# An antibody Fv against the molybdopterin synthase sulfur carrier subunit

Let us begin with the surface the antibody covered. Our target was the molybdopterin synthase sulfur carrier subunit from the Bacteroidota/Chlorobiota group, and the site ran across its strands, over neighbouring loops and onto helical segments, mixing hydrophobic side chains with charged ones.

The target sequence: MKITLRLFSVARDLAGFREQTMEIPAGSRAANILEILQDRNPKFAEWQHAVRIAVNQEYVSNDHPLHDGDDVAVIPPVSGG

The starting Fv: VH: QVQLQQSGAELMNPGASVKISCKSTGYTSKFYEIEWVKQRPGHGLEWMGEILPIFELTNHNEKFKGKAIFTADASSNTAYMELSSLTSEDSAVYYCARHTFTKDGSEYYWGQGTLVTVSA VL: DVLMTQTPLSLPVSLGDQASISCRSSQTLDDDYGDDYLEWYLQKPGQSPKLLIYKASNRASGVPDRVSGSGSGTDFTLKISRVEAEDLGVYYCFQSLFSVSTFGGGTKLEIK

The two are predicted to dock like this:
């Protein structure tokens, strides 16, 4: 299935991309997005519990099922300014 | 069609603060960033930072951290930039810009600019 | 921050000439998915900037075929095949890959 993955702020620096449409296995969940990002840059593992995932403009849990055409956003941990 | 409308020109005294607004109209996704850009007379464009209004997530060019504060009111589709401790170096046109996700790729929509003049 | 270096700073031309503007970045803008996050803008006097090119080589809606972008990685070029009066103004390159976005210094396209 195809999703659109968007990265914001410092998440872009870690991932090395801003927005991509990508194929993922059917039955994937929000947590599987973090696994993809950790494979790209292991530093995402350090953020695993602080990064938030939004699907179709709403925050979701790690167990949230993904569907074809979902708009997925990776929201980095809030850090002091 | 997305449009960005900025508040009007401001004439300010040194040391004051000013708050500039940028209102979005048209149908929009909640996943949009509002970027702020400075242009001094006779100079180029300077990226100041951005806000993602739905999550109130801000990101600054380090040069403007402490000078500019970005806020938003998602219910009115309006982003704000507040400039503090104004000096003549802050006299510029300030643009807001917006990134839109479309089939045509990334597009920026620009406000008309807000002239801020700080008296000597 | 990613440094964006444009050359030349001023480009005097006659109408009908070809124009070429260079932009170099201090870091690669390639995201390994085949996209280079490099944009070109034109700002005419008294106007807001207008997007011409996104992702290095894609023309924005309404941009004529005589305007083209090319390059990848750290080296990018904007070309105008036959300059018309509507092409005059200041051109900026802009990178948007990283958390802090940066503009190039600008190139003024003007009549000789």

HC and LC mark the binder's heavy and light chains, and residues without a prefix belong to the target. Numbering is sequential along each chain. All structures and effects on binding came from prediction, so take them as plausible guesses rather than measurements.

At the start, HC F55 lay against A54, Y59 and I75, and HC L52 against F8. HC E33 and HC E50 formed salt bridges to target arginines, while the light-chain loops followed the surface from S9 to Q20 and reached R40. A script chose the replacements, and each mutant was compared with the best design so far, which we will call the reference.

## 1. LC L97F and LC F98Y

Our first mutant, LC L97F with LC F98Y, was predicted to destabilize the complex. The leucine had rested on F17, whereas the larger phenylalanine met G16 instead. LC 98 only grazed R12 and D13 with either ring. Losing the fit against F17 was a plausible cause, and we kept the starting design.

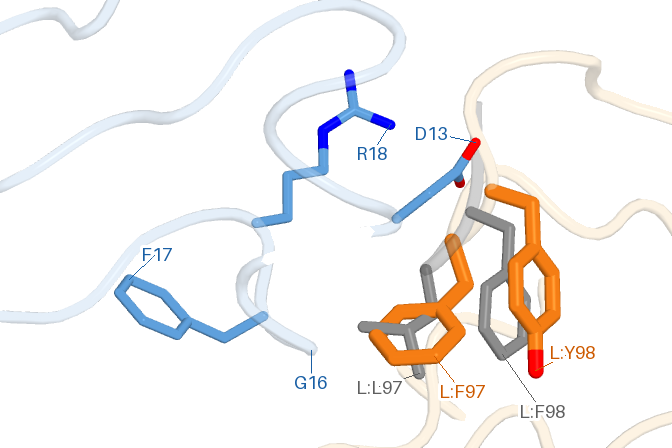
LC L97F and LC F98Y near D13, G16 and F17, with old side chains gray, new ones orange and target residues blue. These views use one predicted model apiece and draw its polar contacts as dashes; a bond that most other predictions lack is treated as absent in the text.

## 2. HC Y108D

HC Y108D left predicted stability about where it was. Neither residue made steady contact with the target, which may explain the tolerance of such different chemistry. Elsewhere, LC F98 settled against D13 and HC F101 left R6. Like every tie, this one left the reference in place.

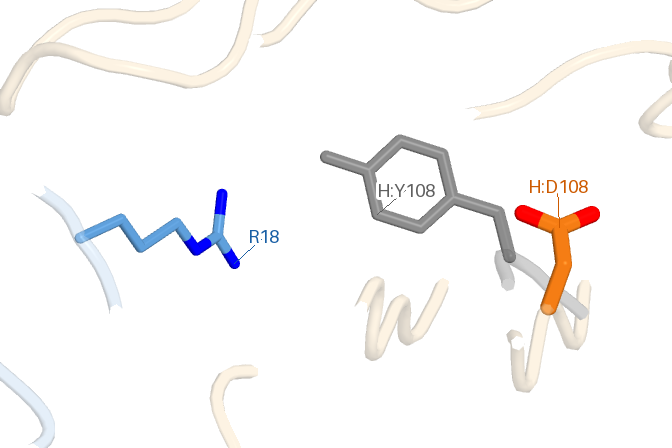
HC Y108D shown with target R18.

## 3. HC K30R and LC Y33I

Together, HC K30R and LC Y33I were predicted to destabilize the complex. The lysine had leaned on Q57, which the arginine only brushed. The tyrosine had touched F17, Q20 and R40, hydrogen-bonding to the last; isoleucine retained only Q20. LC D31 and LC D35 also lost their hydrogen bonds to Q20, so a thinner polar network may have contributed.

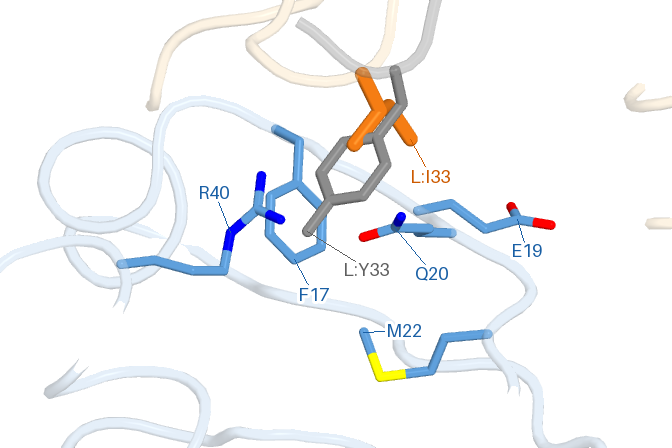
LC Y33I beside target F17, Q20 and R40.

## 4. LC F98L and LC S99F

For LC F98L with LC S99F, the prediction was strong destabilization. The serine had sat against S9 and hydrogen-bonded to D13 through both backbone and side chain. The mutant could not be placed reliably, so we had no new contacts to read. Perhaps a bulky ring without a hydroxyl suited that polar spot poorly.

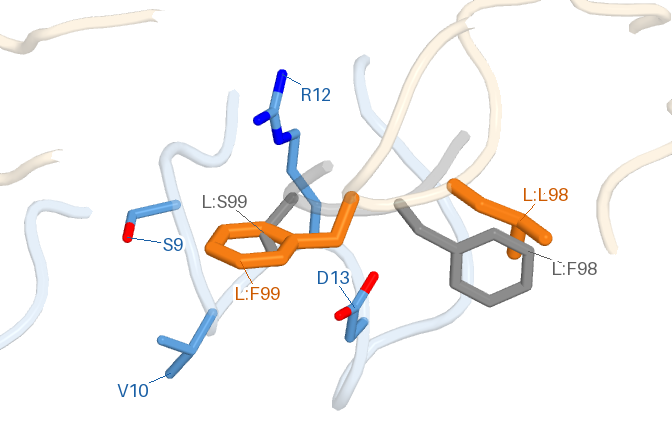
LC S99F and LC F98L with target S9, V10, R12 and D13.

## 5. HC L57P

HC L57P made little difference to predicted stability. Leucine had touched P76, while proline met F8, I75 and V78; HC E50 also gained contact with F8, and HC L52 with I75. One hydrophobic arrangement apparently served as well as the other, and the leucine stayed.

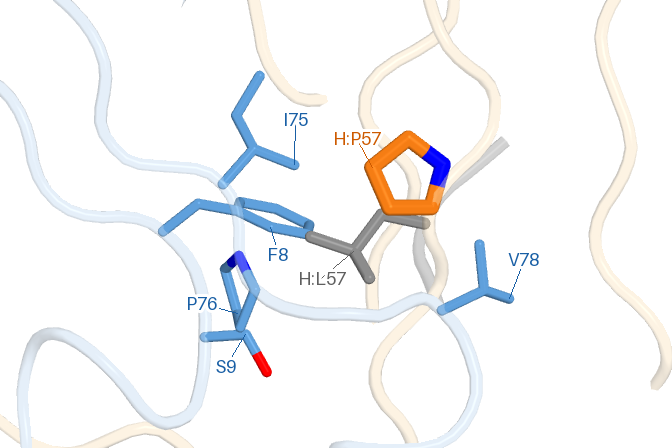
HC L57P among target F8, I75, P76 and V78.

## 6. LC D32W and LC F98E

Next came LC D32W with LC F98E, a pair predicted to destabilize the complex. Tryptophan spread over A15, G16, F17 and R40 but gave up the aspartate's salt bridge to R40. Glutamate replaced a loosely touching ring and put negative charge beside D13. Notice that either electrostatic change could have outweighed the added packing.

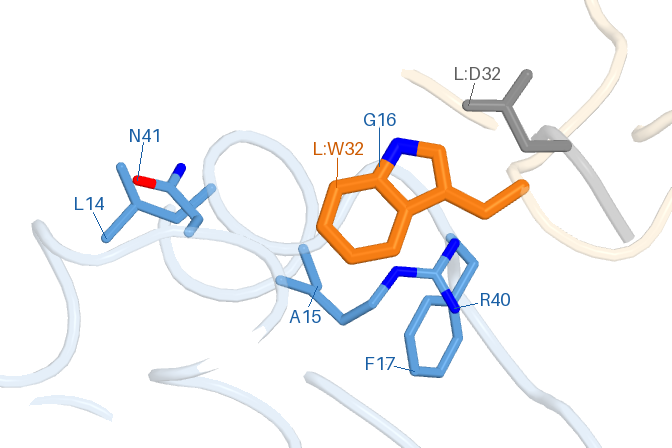
LC D32W near target A15, G16, F17 and R40.

## 7. HC E33Y

With HC E33Y, the modelled complex was about as stable as before. Tyrosine kept the contact with F8 but lost the salt bridges to R12 and R18, while HC N59 gained a hydrogen bond to S9. The contacts did not fully explain why the loss cost so little. The reference retained its glutamate.

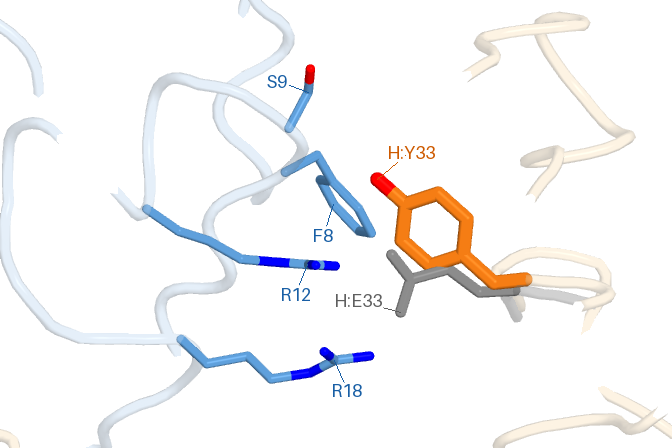
HC E33Y with target F8, R12 and R18.

## 8. LC S99R

On its own, LC S99R was predicted to destabilize the complex. Arginine kept the backbone hydrogen bond to D13 but lost the side-chain one, and touched V10 instead of S9. No salt bridge to D13 appeared, and new bonds from HC Y108 and LC S96 to R18 did not compensate. Here, fit seemed to matter more than opposite charge.

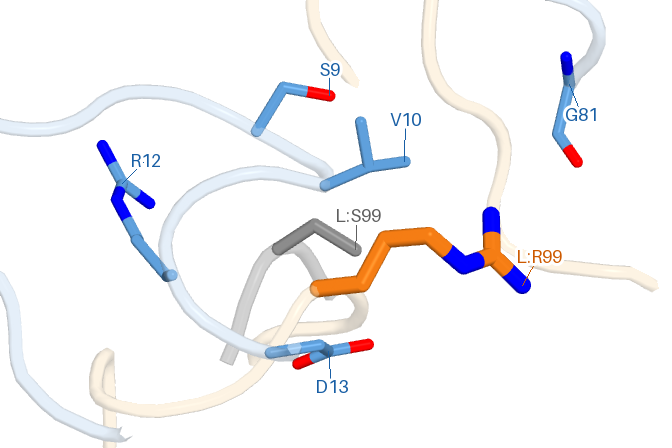
LC S99R beside target S9, V10 and D13.

## 9. HC F101V and LC F98L

Combining HC F101V with LC F98L was predicted to be roughly neutral, and neither was kept. HC F101 had lain against R6 and E19, whereas valine scarcely reached E19. The new leucine made firmer contact with D13, although LC L97 left F17. This tolerance of LC F98L pointed to LC S99F as the likelier problem in mutant 4.

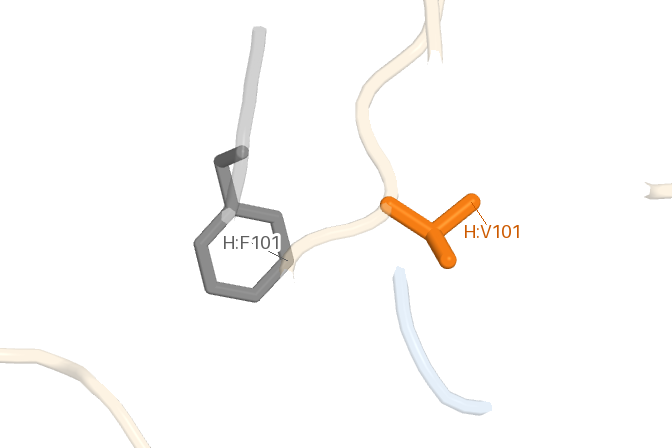
HC F101V, with the old binder laid onto the new pose and no target residue close enough to draw.

## 10. HC L57I and LC Y37G

The mutant carrying HC L57I and LC Y37G was predicted to destabilize the complex. Isoleucine touched P76 just as leucine had. Glycine, however, lost the tyrosine's packing against R18 and its hydrogen bond to the E19 backbone, although HC E35 and HC H99 now engaged R18. Removing the side chain entirely may have left a gap or loosened the loop, but this pair could not establish that.

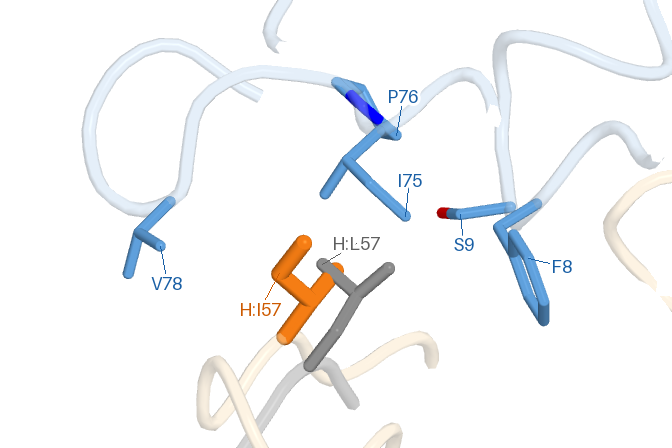
HC L57I near target F8, I75 and P76.

## 11. LC F98P and LC S99D

LC F98P and LC S99D together were predicted to destabilize the complex severely. No trustworthy arrangement emerged, so we could only reason from the reference, where the serine bonded to D13. Aspartate would bring a like charge to that spot, and proline could distort the backbone next door.

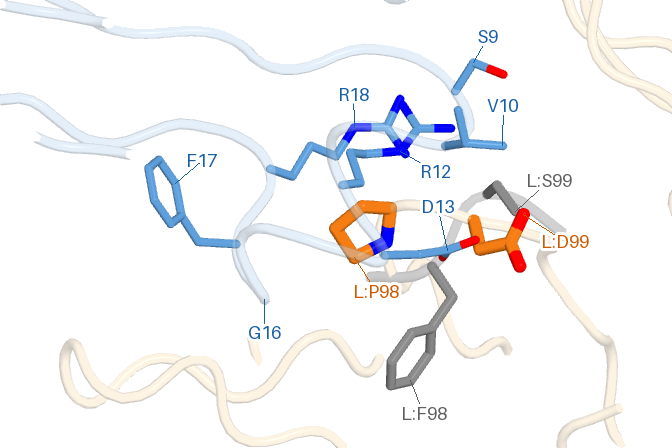
LC S99D and LC F98P, laid onto the earlier design's pose, with target S9, R12 and D13.

## 12. HC F55L and LC S96T

Predicted stability hardly moved with HC F55L and LC S96T. Leucine held on to Y59 and I75 but lost A54. Threonine kept the backbone hydrogen bond to R18 and added one from its side chain, while HC F101 shifted from R6 to R18. Gains and losses may have cancelled, and the starting design remained our reference.

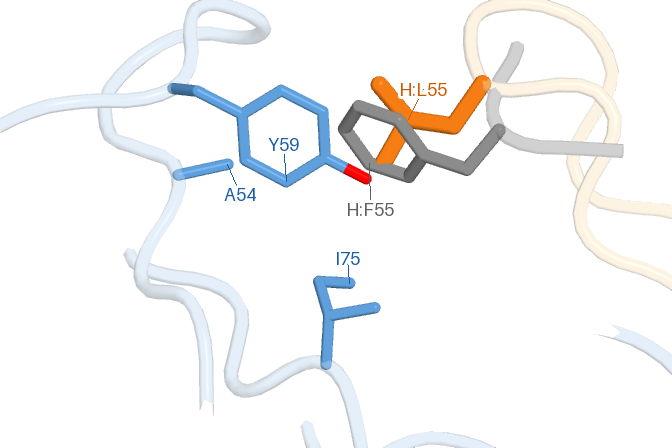
HC F55L against target A54, Y59 and I75.

## 13. LC Y33Q and LC S101E

LC Y33Q with LC S101E was predicted to stabilize the complex, and this mutant became the reference. Glutamine gave up F17 and R40, stayed against Q20 and hydrogen-bonded to the T21 backbone. Where serine had made no steady contact, glutamate formed salt bridges with R12 and R18.

Around them, the backbones of LC L97 and LC F98 gained hydrogen bonds to R12, HC E33 lost its bridge to R12, and LC D32 replaced LC D35 as a partner of Q20. Pairing an acid with the arginines was an attractive explanation, but neither replacement was tested alone.

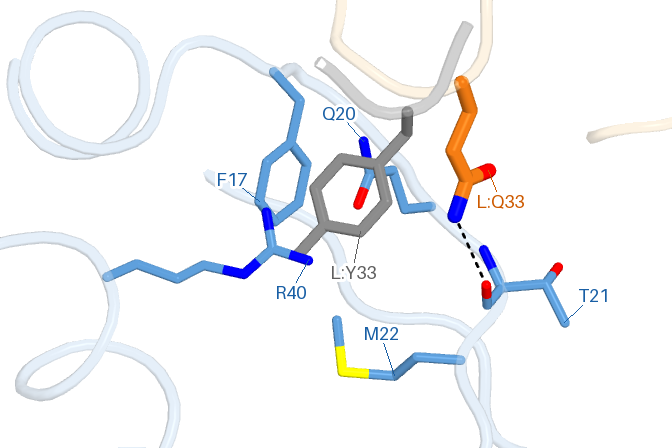
LC Y33Q with target F17, Q20, T21 and R40.

## 14. LC S96N

Added to that reference, LC S96N was predicted to stabilize the complex further and was carried forward. Asparagine preserved the serine's backbone hydrogen bond to R18 and also packed against that arginine, while LC Q33 gained a hydrogen bond to Q20. The longer polar side chain probably filled the space beside R18 better.

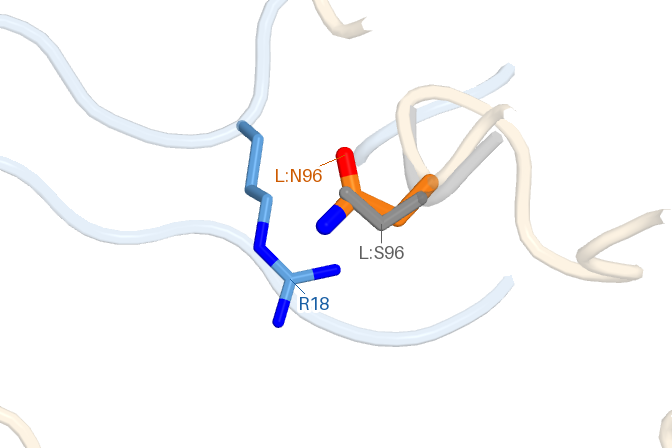
LC S96N beside target R18.

## 15. LC F98Y

LC F98Y, now alone, had no appreciable effect on predicted stability and was not kept. Both rings rested on D13, and both backbones bonded to R12. Elsewhere, LC D31 lost its bond to Q20 and LC Y37 its contact with F17. The tie cast suspicion on LC L97F in mutant 1, though the background had since changed.

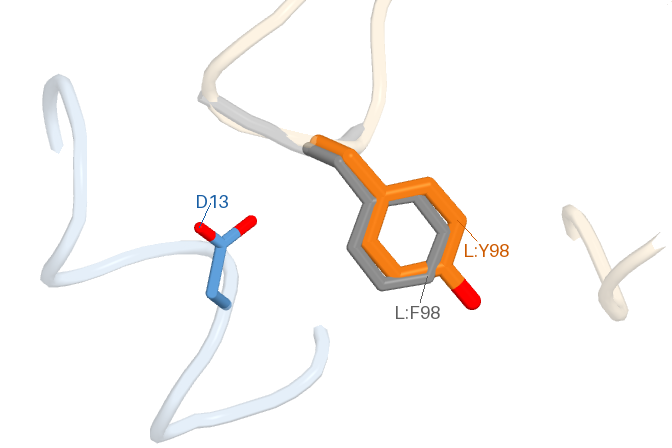
LC F98Y next to target D13.

## 16. HC I54P and HC N59R

The pair HC I54P and HC N59R was predicted to destabilize the complex greatly. Proline lost the isoleucine's contact with Q57. Arginine still touched S9 and gained a hydrogen bond to its backbone and a salt bridge to D13, but it also approached the positive R12. Neighbouring heavy-chain contacts rearranged as well. Charge repulsion, a loop strained by proline, or both could have been responsible.

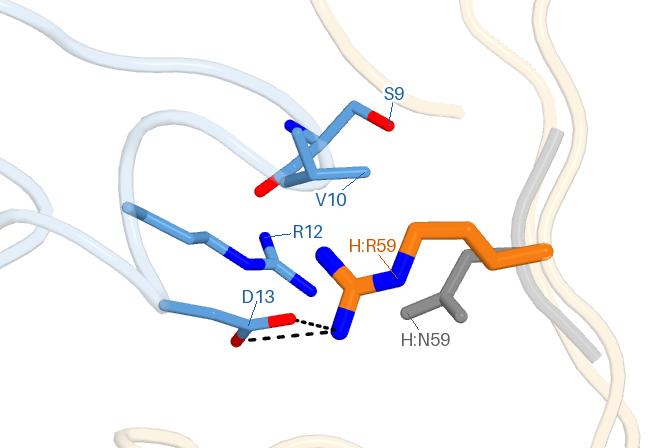
HC N59R near target S9, R12 and D13, with the old binder laid onto the new pose.

## 17. HC T102G

The prediction for HC T102G was essentially no change in stability. Neither threonine nor glycine touched the target steadily, so presumably there was little to gain or lose. The threonine stayed.

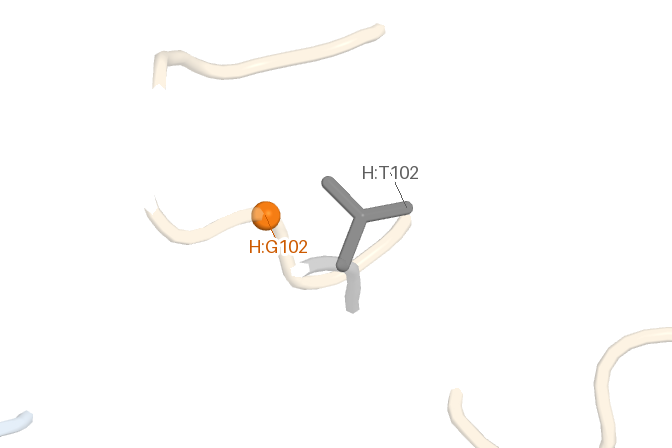
HC T102G, with no target residue near enough to draw.

## 18. LC Y37I

LC Y37I left the modelled complex about as stable as the reference. Tyrosine had packed against F17 and R18 and hydrogen-bonded to the backbones of R18 and E19; isoleucine merely skimmed R18. Nearby bonds to Q20 and T21 were also lost, while LC Q33 found the E19 backbone and LC N96 added a bond to R18. Those neighbours may have compensated, and the tyrosine, though retained, did not appear essential.

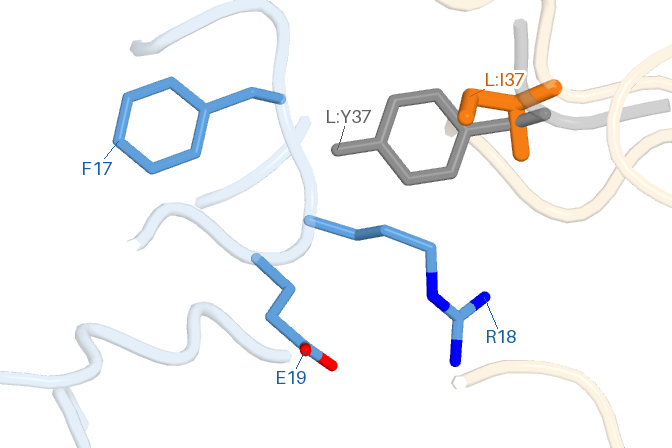
LC Y37I with target F17, R18 and E19.

## What this target wants from a binder

The best design was mutant 14, carrying LC Y33Q, LC S96N and LC S101E. Its interface was modelled with confidence, and its complex was predicted to be far more stable than the starting one.

Its sequence: VH: QVQLQQSGAELMNPGASVKISCKSTGYTSKFYEIEWVKQRPGHGLEWMGEILPIFELTNHNEKFKGKAIFTADASSNTAYMELSSLTSEDSAVYYCARHTFTKDGSEYYWGQGTLVTVSA VL: DVLMTQTPLSLPVSLGDQASISCRSSQTLDDDQGDDYLEWYLQKPGQSPKLLIYKASNRASGVPDRVSGSGSGTDFTLKISRVEAEDLGVYYCFQNLFSVETFGGGTKLEIK

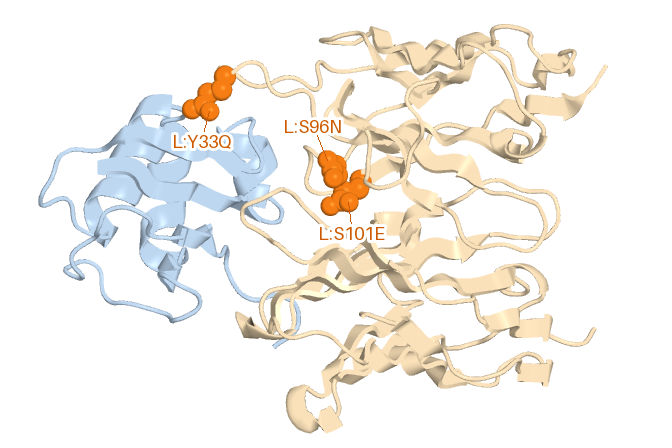
The whole final complex, with the target pale blue, the binder pale orange and side chains that differ from the start as orange spheres.

So what should we take away? The predictions favored acids facing R12 and R18, supplied by LC E101, HC E50 and the more replaceable HC E33, with asparagine at LC 96 against R18. They favored a small hydrogen-bonding serine at LC 99 beside D13, and leucine at LC 97 against F17. Around Q20, T21 and R40, the preferred design offered a polar loop of LC D31, LC D32 and LC Q33.

Hydrophobic heavy-chain residues, including HC F31, HC L52, HC F55 and HC L57, covered the patch around F8, Y59, I75 and P76. Some substitution was tolerated there, with leucine at HC 55 or proline at HC 57.

As for what to avoid, the predictions went against every bulky or charged residue tried at LC 99. They also disfavored mutants with an acid beside D13, a base beside R12, glycine at LC 37, or proline at HC 54 or LC 98, although those warnings all came from paired replacements.